The target was the DUF4878 domain-containing protein from Planifilum.

Target sequence: MRNPWSAVWLILTAVFLWTGCKSNDLSDAEQAAVQFYKAVWVQGDLERAAAMLQDQKKAEDLRWRVEETRKIRPSNSAIFITESPQDPHIQPGLKTYLIYREADKKDYMVKVRNVGGKWRVISFKQSYSLKRGGYNSFETYERLSYEHPHTDWKKIENP

Starting nanobody, numbered sequentially: EVQLVESGGGLVQAGGSLRLSCAASGFTIRNSLTYWYRQAPGKEREWVAAIDQNGDTDYADSVKGRFTISRDNSKNTVYLQMNSLKPEDTAVYYCNVQEIDSDSYVDSYWGQGTQVTVSS

Backbone model:
């Protein structure tokens, strides 16, 4: 008789290999921010994005953003990610990421918090201003590159 | 009813010029972020130019210096002036307008597209 335990191991191994193909060089916090970016601003996947939120009350802010993404239908193109230099005093369990999509020069912000060893999304924004940062109150890639030219941006070719 | 209508496409010789229009009705284009995209047969849609509600503009590297995006709020229209056209610019050109109110998304609209063909 085959042990059902053996089948469980094979399934876990296959799932693990599939999910681990993309990016072993990202921190867990960076990976959470990138996966949220992808769910909201590439895939338009409301269910997946909402599952990453710490506060389910923010799901209303997701719905219209997902609808926008579905209407725009963007390609999954390269991005640049950096931890925001504007929050140098934030505790290790709280990270703010700035994401720049090079193909159409769009800027995103994803803030994540560690809760019980798992990174959850607590805030997210996108820019509708090309150069000025505008009403979004976060740094755009263009402004940040000018004011902080030594910022270490990590390029992700296929997020 | 809301409409976005592109016009101004056509056949032009290499080195020539065309001016595309993206005319909006049913909403005001003043408070918008407008993109021009293009798509050639068998290729992915590609961003070309953008103008935001502040009048700031940006361009893809492949068109920078040759194309100019502008907005006329009195005619509720965004324009794409295309100079020094190359055969590689041959595509269907689309405008996408993202309507914004106080840095909040309202809605997003696509036109039907206008064909630009640049002969050698």
């Amino acid at each position: 008789m085959r042990n059902p335990w053996s089948a469980v191991w094979l399934i876990l191994t296959a799932v693990f290999l599939w999910t681990g193909c993309k990016s072993n060089d990202l921190s867990d916090a960076e990976q959470a921010a990138v996966q949220f970016y992808k769910a909201v601003w590439v895939q338009g996947d409301l269910e997946r994005a909402a599952a990453m939120l710490q506060d389910q009350k923010k799901a209303e802010d997701l719905r219209w953003r997902v609808e926008e993404t579905r209407k725009i239908r963007p390609s999954n193109s390269a991005i640049f990610i950096t931890e925001s230099p504007q929050d140098p005093h934030i505790q290790p369990g709280l990270k703010t990421y700035l994401i720049y999509r090079e193909a159409d020069k769009k800027d995103y912000m994803v803030k994540v918090r560690n809760v019980g060893g798992k990174w959850r999304v607590i805030s997210f924004k996108q820019s509708y201003s090309l150069k000025r940062g505008g009403y979004n109150s976060f740094e755009t890639y263009e402004r940040l590159s000018y004011e902080h030219p030594h910022t270490d941006w990590k390029k992700i070719e296929n997020p | 009813e809301v409409q976005l209508v592109e016009s101004g496409g056509g056949l032009v010789q290499a080195g020539g010029s065309l001016r595309l229009s993206c005319a909006a009705s049913g909403f005001t284009i003043r408070n918008s972020l407008t993109y021009w995209y293009r798509q050639a047969p068998g290729k992915e849609r590609e961003w070309v130019a953008a103008i935001d509600q502040n009048g700031d503009t940006d361009y893809a590297d492949s068109v920078k210096g040759r194309f100019t995006i502008s907005r006329d709020n009195s005619k509720n229209t965004v324009y794409l002036q295309m100079n020094s056209l190359k055969p590689e610019d041959t595509a269907v050109y689309y405008c996408n307008v993202q309507e914004i109110d106080s840095d909040s998304y309202v809605d997003s609209y696509w036109g039907q597209g206008t064909q630009v063909t640049v002969s050698s």

All structures and binding outcomes reported here were computed, and none was measured.

The first variant was N54S/T57D/Y59D. Binder N54 lay against target R132, while T57 grazed target L130 and K131, and Y59 target K105. In the model, the changes left binding about the same, and the starting design remained the template. S54 held no steady contact, both aspartates stayed peripheral, and binder Q98 gained contact with target Y128.

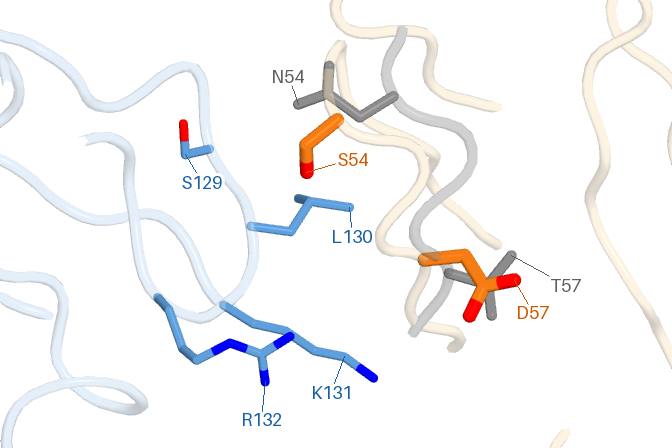
T57D and N54S near target S129 to R132, with old side chains gray, new ones orange and target residues blue. The close-ups each come from a single predicted structure, whose polar contacts are dashed; a bond that most other predictions lack is treated as absent in the text.

L33F/Y105F/D107P altered binder L33, which rested on target Y128 and L130, Y105, which met target W64, and D107, which had no steady partner. Were the binder to take on these changes, the predicted result would be a large loss of binding. No reliable pose emerged, so the cause could not be assigned.

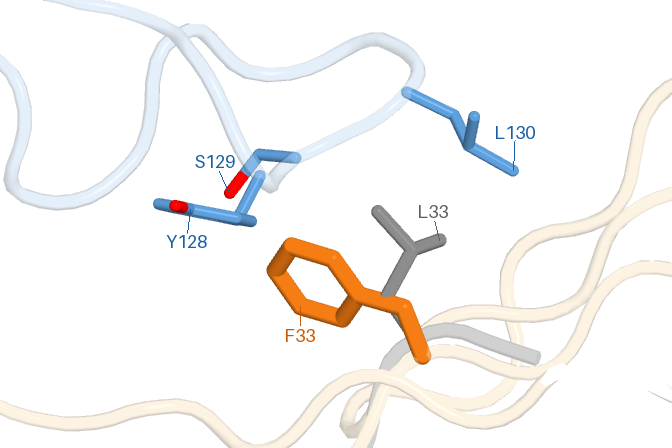
L33F beside target Y128, S129 and L130.

Y105L replaced the CDR3 tyrosine that contacted target W64. The variant was predicted to be strongly affinity-enhancing and became the template. Leucine kept W64 and also reached target Q126 and Y128. Binder D103 now met target Y128, R45 met target I72, and the V106 backbone hydrogen-bonded to target W64. The smaller, branched side chain probably let the loop settle closer to both aromatic residues.

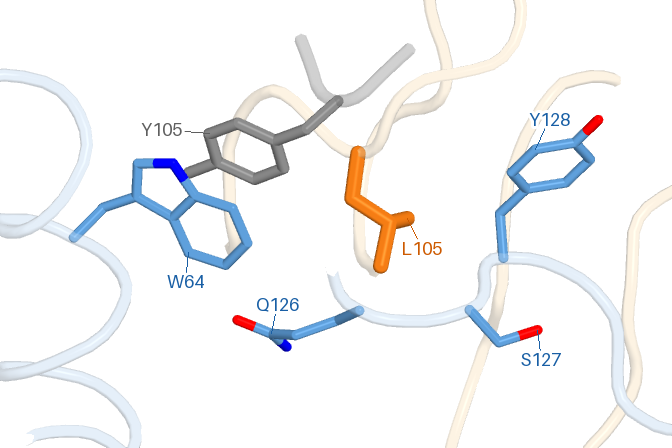
Y105L among target W64, Q126, S127 and Y128.

Y35R/L105N changed binder Y35, which lay against target K106, and the new leucine among target W64, Q126 and Y128. The computed binding call was a large loss, and the complex could not be placed with confidence. Arginine may have been repelled by K106, and asparagine offered less nonpolar surface, but the effects were not separated.

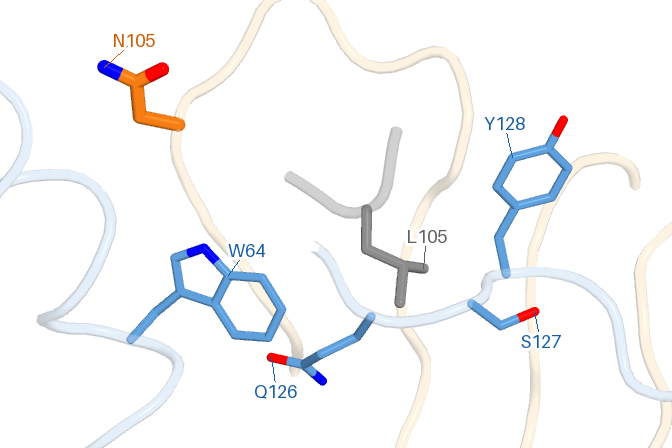
L105N near target W64, Q126, S127 and Y128.

In D58V/D107P, the binder gave up D58, which formed a salt bridge with target K105 but sat near the like-charged target E142, and D107, which only brushed target W64. With both changes in place, predicted binding rose, and the variant became the template. V58 contacted target K105 and L130, and P107 lay against W64. Binder Y35 and the T57 backbone gained hydrogen bonds to target Q126 and K131, respectively. Binder R45, Q98 and L105 lost contacts with target I72, E68 and W64, in that order. Nonpolar packing and relief of repulsion may have outweighed the lost salt bridge, though neither change was tested alone.

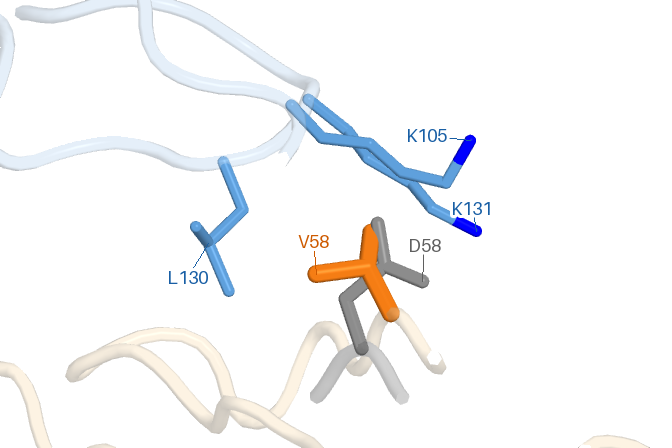
D58V beside target K105, L130 and K131.

Y35F removed the hydroxyl from a binder tyrosine that touched target K106 and hydrogen-bonded to target Q126. Once it was introduced, the nanobody became a much weaker binder in the prediction. F35 kept K106, and binder E44 picked up target R73, but the bond to Q126 disappeared. The hydroxyl therefore appeared important in this template.

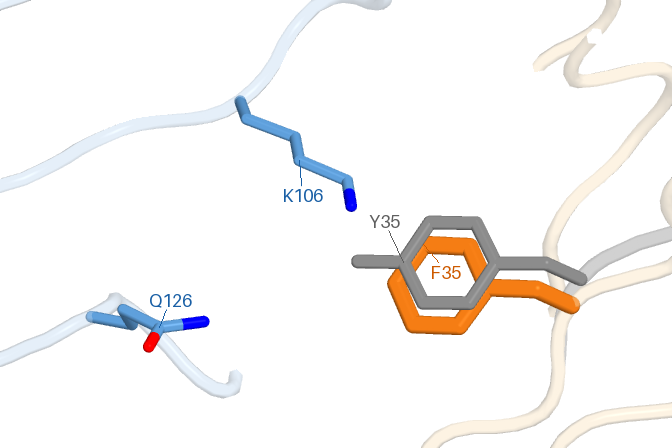
Y35F with target K106 and Q126.

Y35F/N54Q/Y59L combined that change with replacements of binder N54, next to target R132, and Y59, at the edge of target K105. In the model, this left the binder far worse at binding. Q54 added hydrogen bonds to target S129 and R132, the latter involving backbone, while L59 stayed marginal and binder D56 lost its packing against R132. The new bonds apparently did not compensate for the missing hydroxyl.

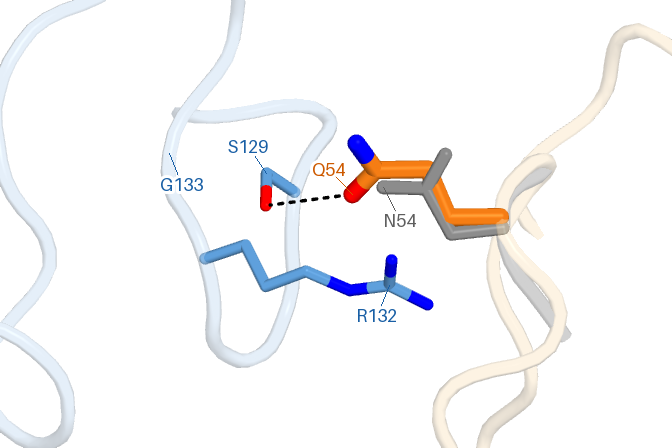
N54Q near target S129, R132 and G133.

N54D put a negative charge on the binder residue adjoining target R132. The predicted result was a large loss of binding. D54 made no steady contact, binder D56 lost its packing and salt bridge with R132, and binder Y35 lost its bond to target Q126. In this template, another acid close to binder D52 and D56 may have unsettled CDR2.

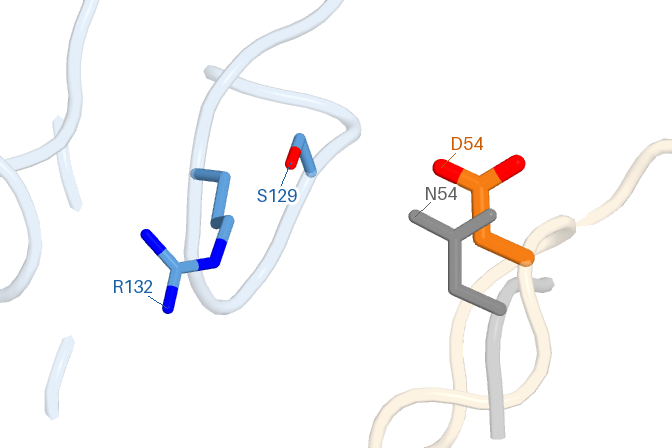
N54D with target S129 and R132.

D56I/T57I/D103I replaced three polar binder residues. D56 contacted target K131 and formed a salt bridge with target R132, the T57 backbone bonded to K131, and D103 both touched and hydrogen-bonded to target Y128. The variant was predicted to be strongly affinity-lowering, and its pose was uncertain. Isoleucine could reproduce neither aspartate's polar interactions, a plausible cause.

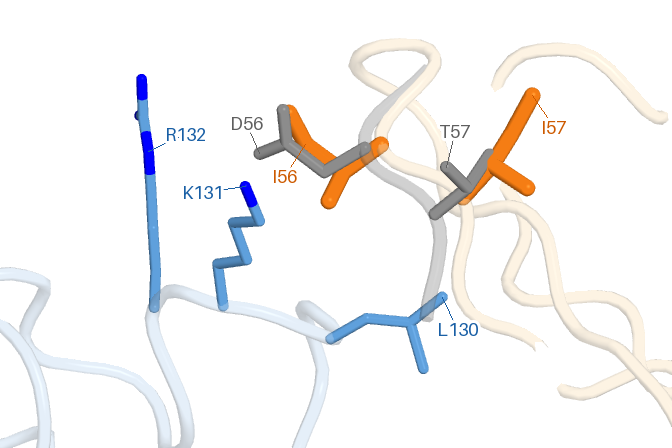
D56I and T57I near target L130, K131 and R132.

L33I/D101L changed the binder leucine on target Y128 and L130, along with an aspartate that had no steady partner. The computed call was essentially no change in binding, and the template was retained. I33 kept only L130, and L101 found no lasting contact, suggesting some tolerance at both positions.

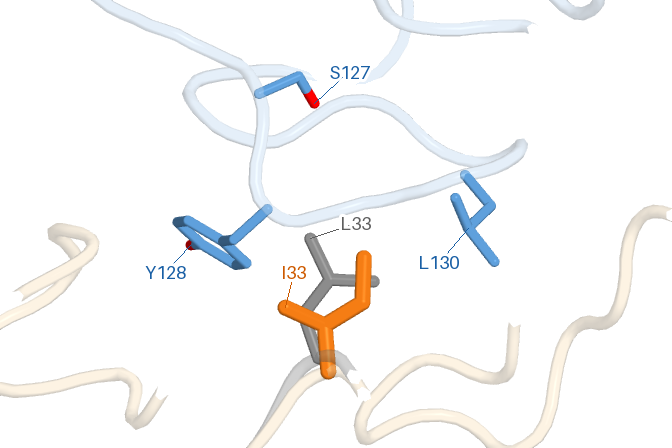
L33I beside target S127, Y128 and L130.

A50S/Q53K/N54D altered three CDR2 residues that contacted target L130, Y128 and R132, respectively. With these changes in place, predicted binding rose, and the variant became the template. Each new residue kept its predecessor's partner, so the contacts did not explain the gain. Binder K53 may have offset the charge of D54, which had been unfavorable alone, but this was not isolated.

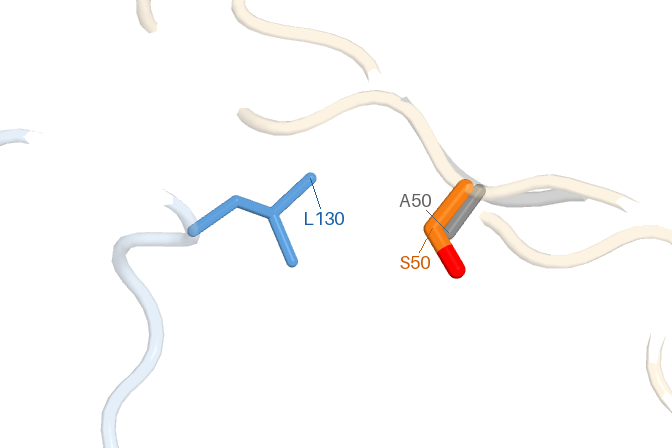
A50S next to target L130.

Q98T shortened a CDR3 residue that only skimmed target W64 and Q126. Once it was introduced, the nanobody was predicted to bind far more weakly. T98 contacted target Y128, which did not account for the loss. A β-branched residue at the base of the loop may have altered its shape.

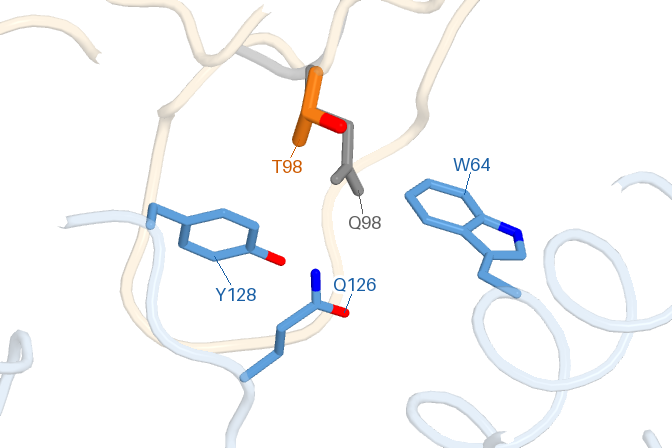
Q98T among target W64, Q126 and Y128.

D103E/L105N changed binder D103, which hydrogen-bonded to target Y128 and, through a backbone bond, K125, and binder L105, which rested on target Q126 and Y128. In the model, the pair left the binder far worse at binding. E103 had no steady partner, and N105 only brushed target D61 and W64. Binder Y35 lost its bond to Q126 and K53 lost Y128, although Q98 gained Y128. The longer acid, the polar replacement for leucine, or both probably loosened the hold of CDR3.

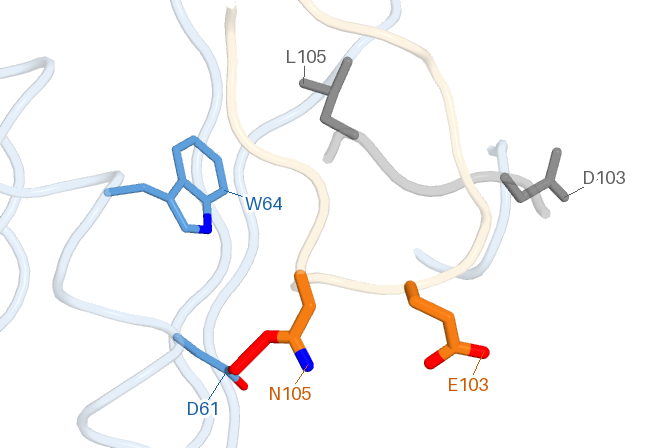
L105N and D103E with target D61 and W64.

D56K reversed the charge of the binder residue that touched target K131 and paired with target R132. The predicted result was a large loss of binding, with no dependable pose. Lysine presumably exchanged a salt bridge for repulsion from both basic residues.

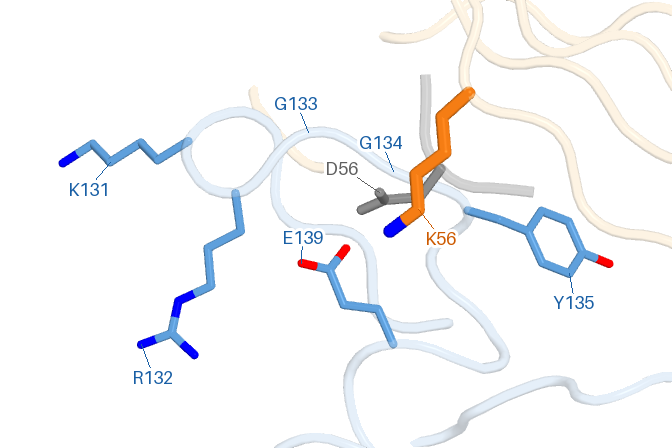
D56K near target K131, R132, Y135 and E139.

P107I replaced the binder proline lying against target W64. The variant was predicted to be strongly affinity-lowering. I107 made no steady contact, binder K53 and D103 lost packing against target Y128, and binder L105 lost target Q126. New contacts, binder L105 with W64 and W110 with target K71, did not compensate. Proline probably helped fix the loop's shape in this template.

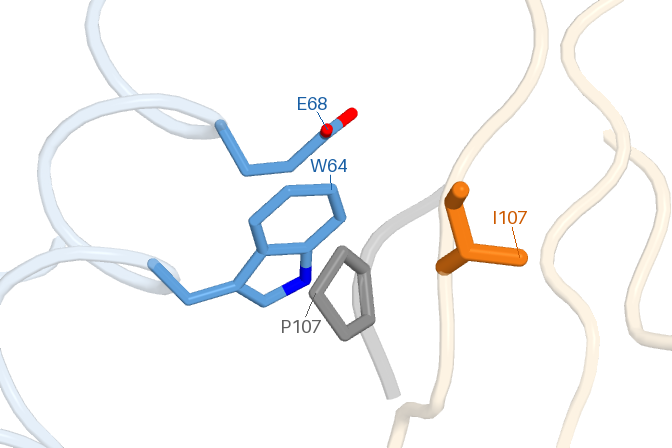
P107I beside target W64 and E68.

S50D/D56R/D103Y changed binder S50 on target L130, D56 on target K131 and R132, and D103, bonded to target K125 and Y128. The computed call was a large loss, and no trustworthy pose was obtained. Arginine repeated the charge reversal at position 56, although an acid beside L130 or the bulk of tyrosine could also have contributed.

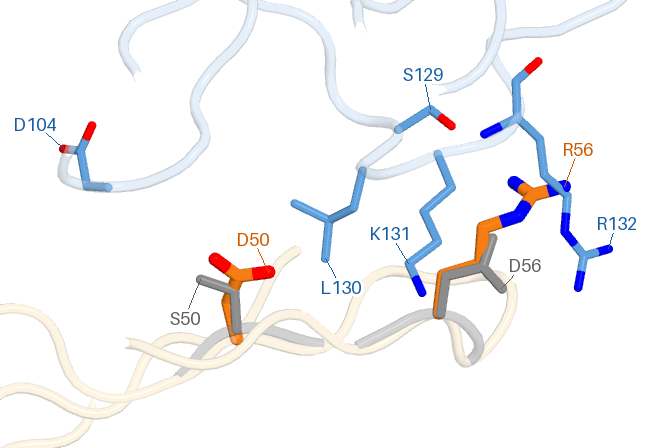
D56R and S50D near target D104 and S129 to R132.

The best design carried A50S/Q53K/N54D/D58V/Y105L/D107P. It had a confidently modelled interface and was predicted to bind far better than the starting nanobody.

Final sequence: EVQLVESGGGLVQAGGSLRLSCAASGFTIRNSLTYWYRQAPGKEREWVASIDKDGDTVYADSVKGRFTISRDNSKNTVYLQMNSLKPEDTAVYYCNVQEIDSDSLVPSYWGQGTQVTVSS

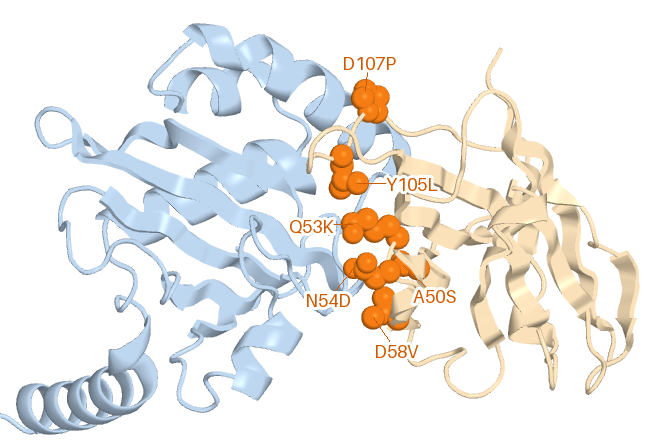
The final complex, with the target pale blue, the binder pale orange and the changed side chains as orange spheres.

Overall, the predictions favored compact, mostly nonpolar side chains around target W64, Y128 and L130: leucine at binder 105, leucine or isoleucine at 33, and valine at 58 together with proline at 107. Binder I100 also covered target Y128, while framework Y37, W47 and W110 met target I72 and D104 to K106, though none of these was varied.

Among polar residues, the predictions favored tyrosine at binder 35 for target Q126 and aspartate at 56 for target R132. They also supported keeping Q98 and, less directly, D103 for target K125 and Y128. Aspartate at binder 54 was favored only alongside S50 and K53. The changes to avoid were a positive charge at binder 56, loss of the hydroxyl at 35, threonine at 98, isoleucine for proline at 107 and, on evidence from combined changes only, asparagine at 105.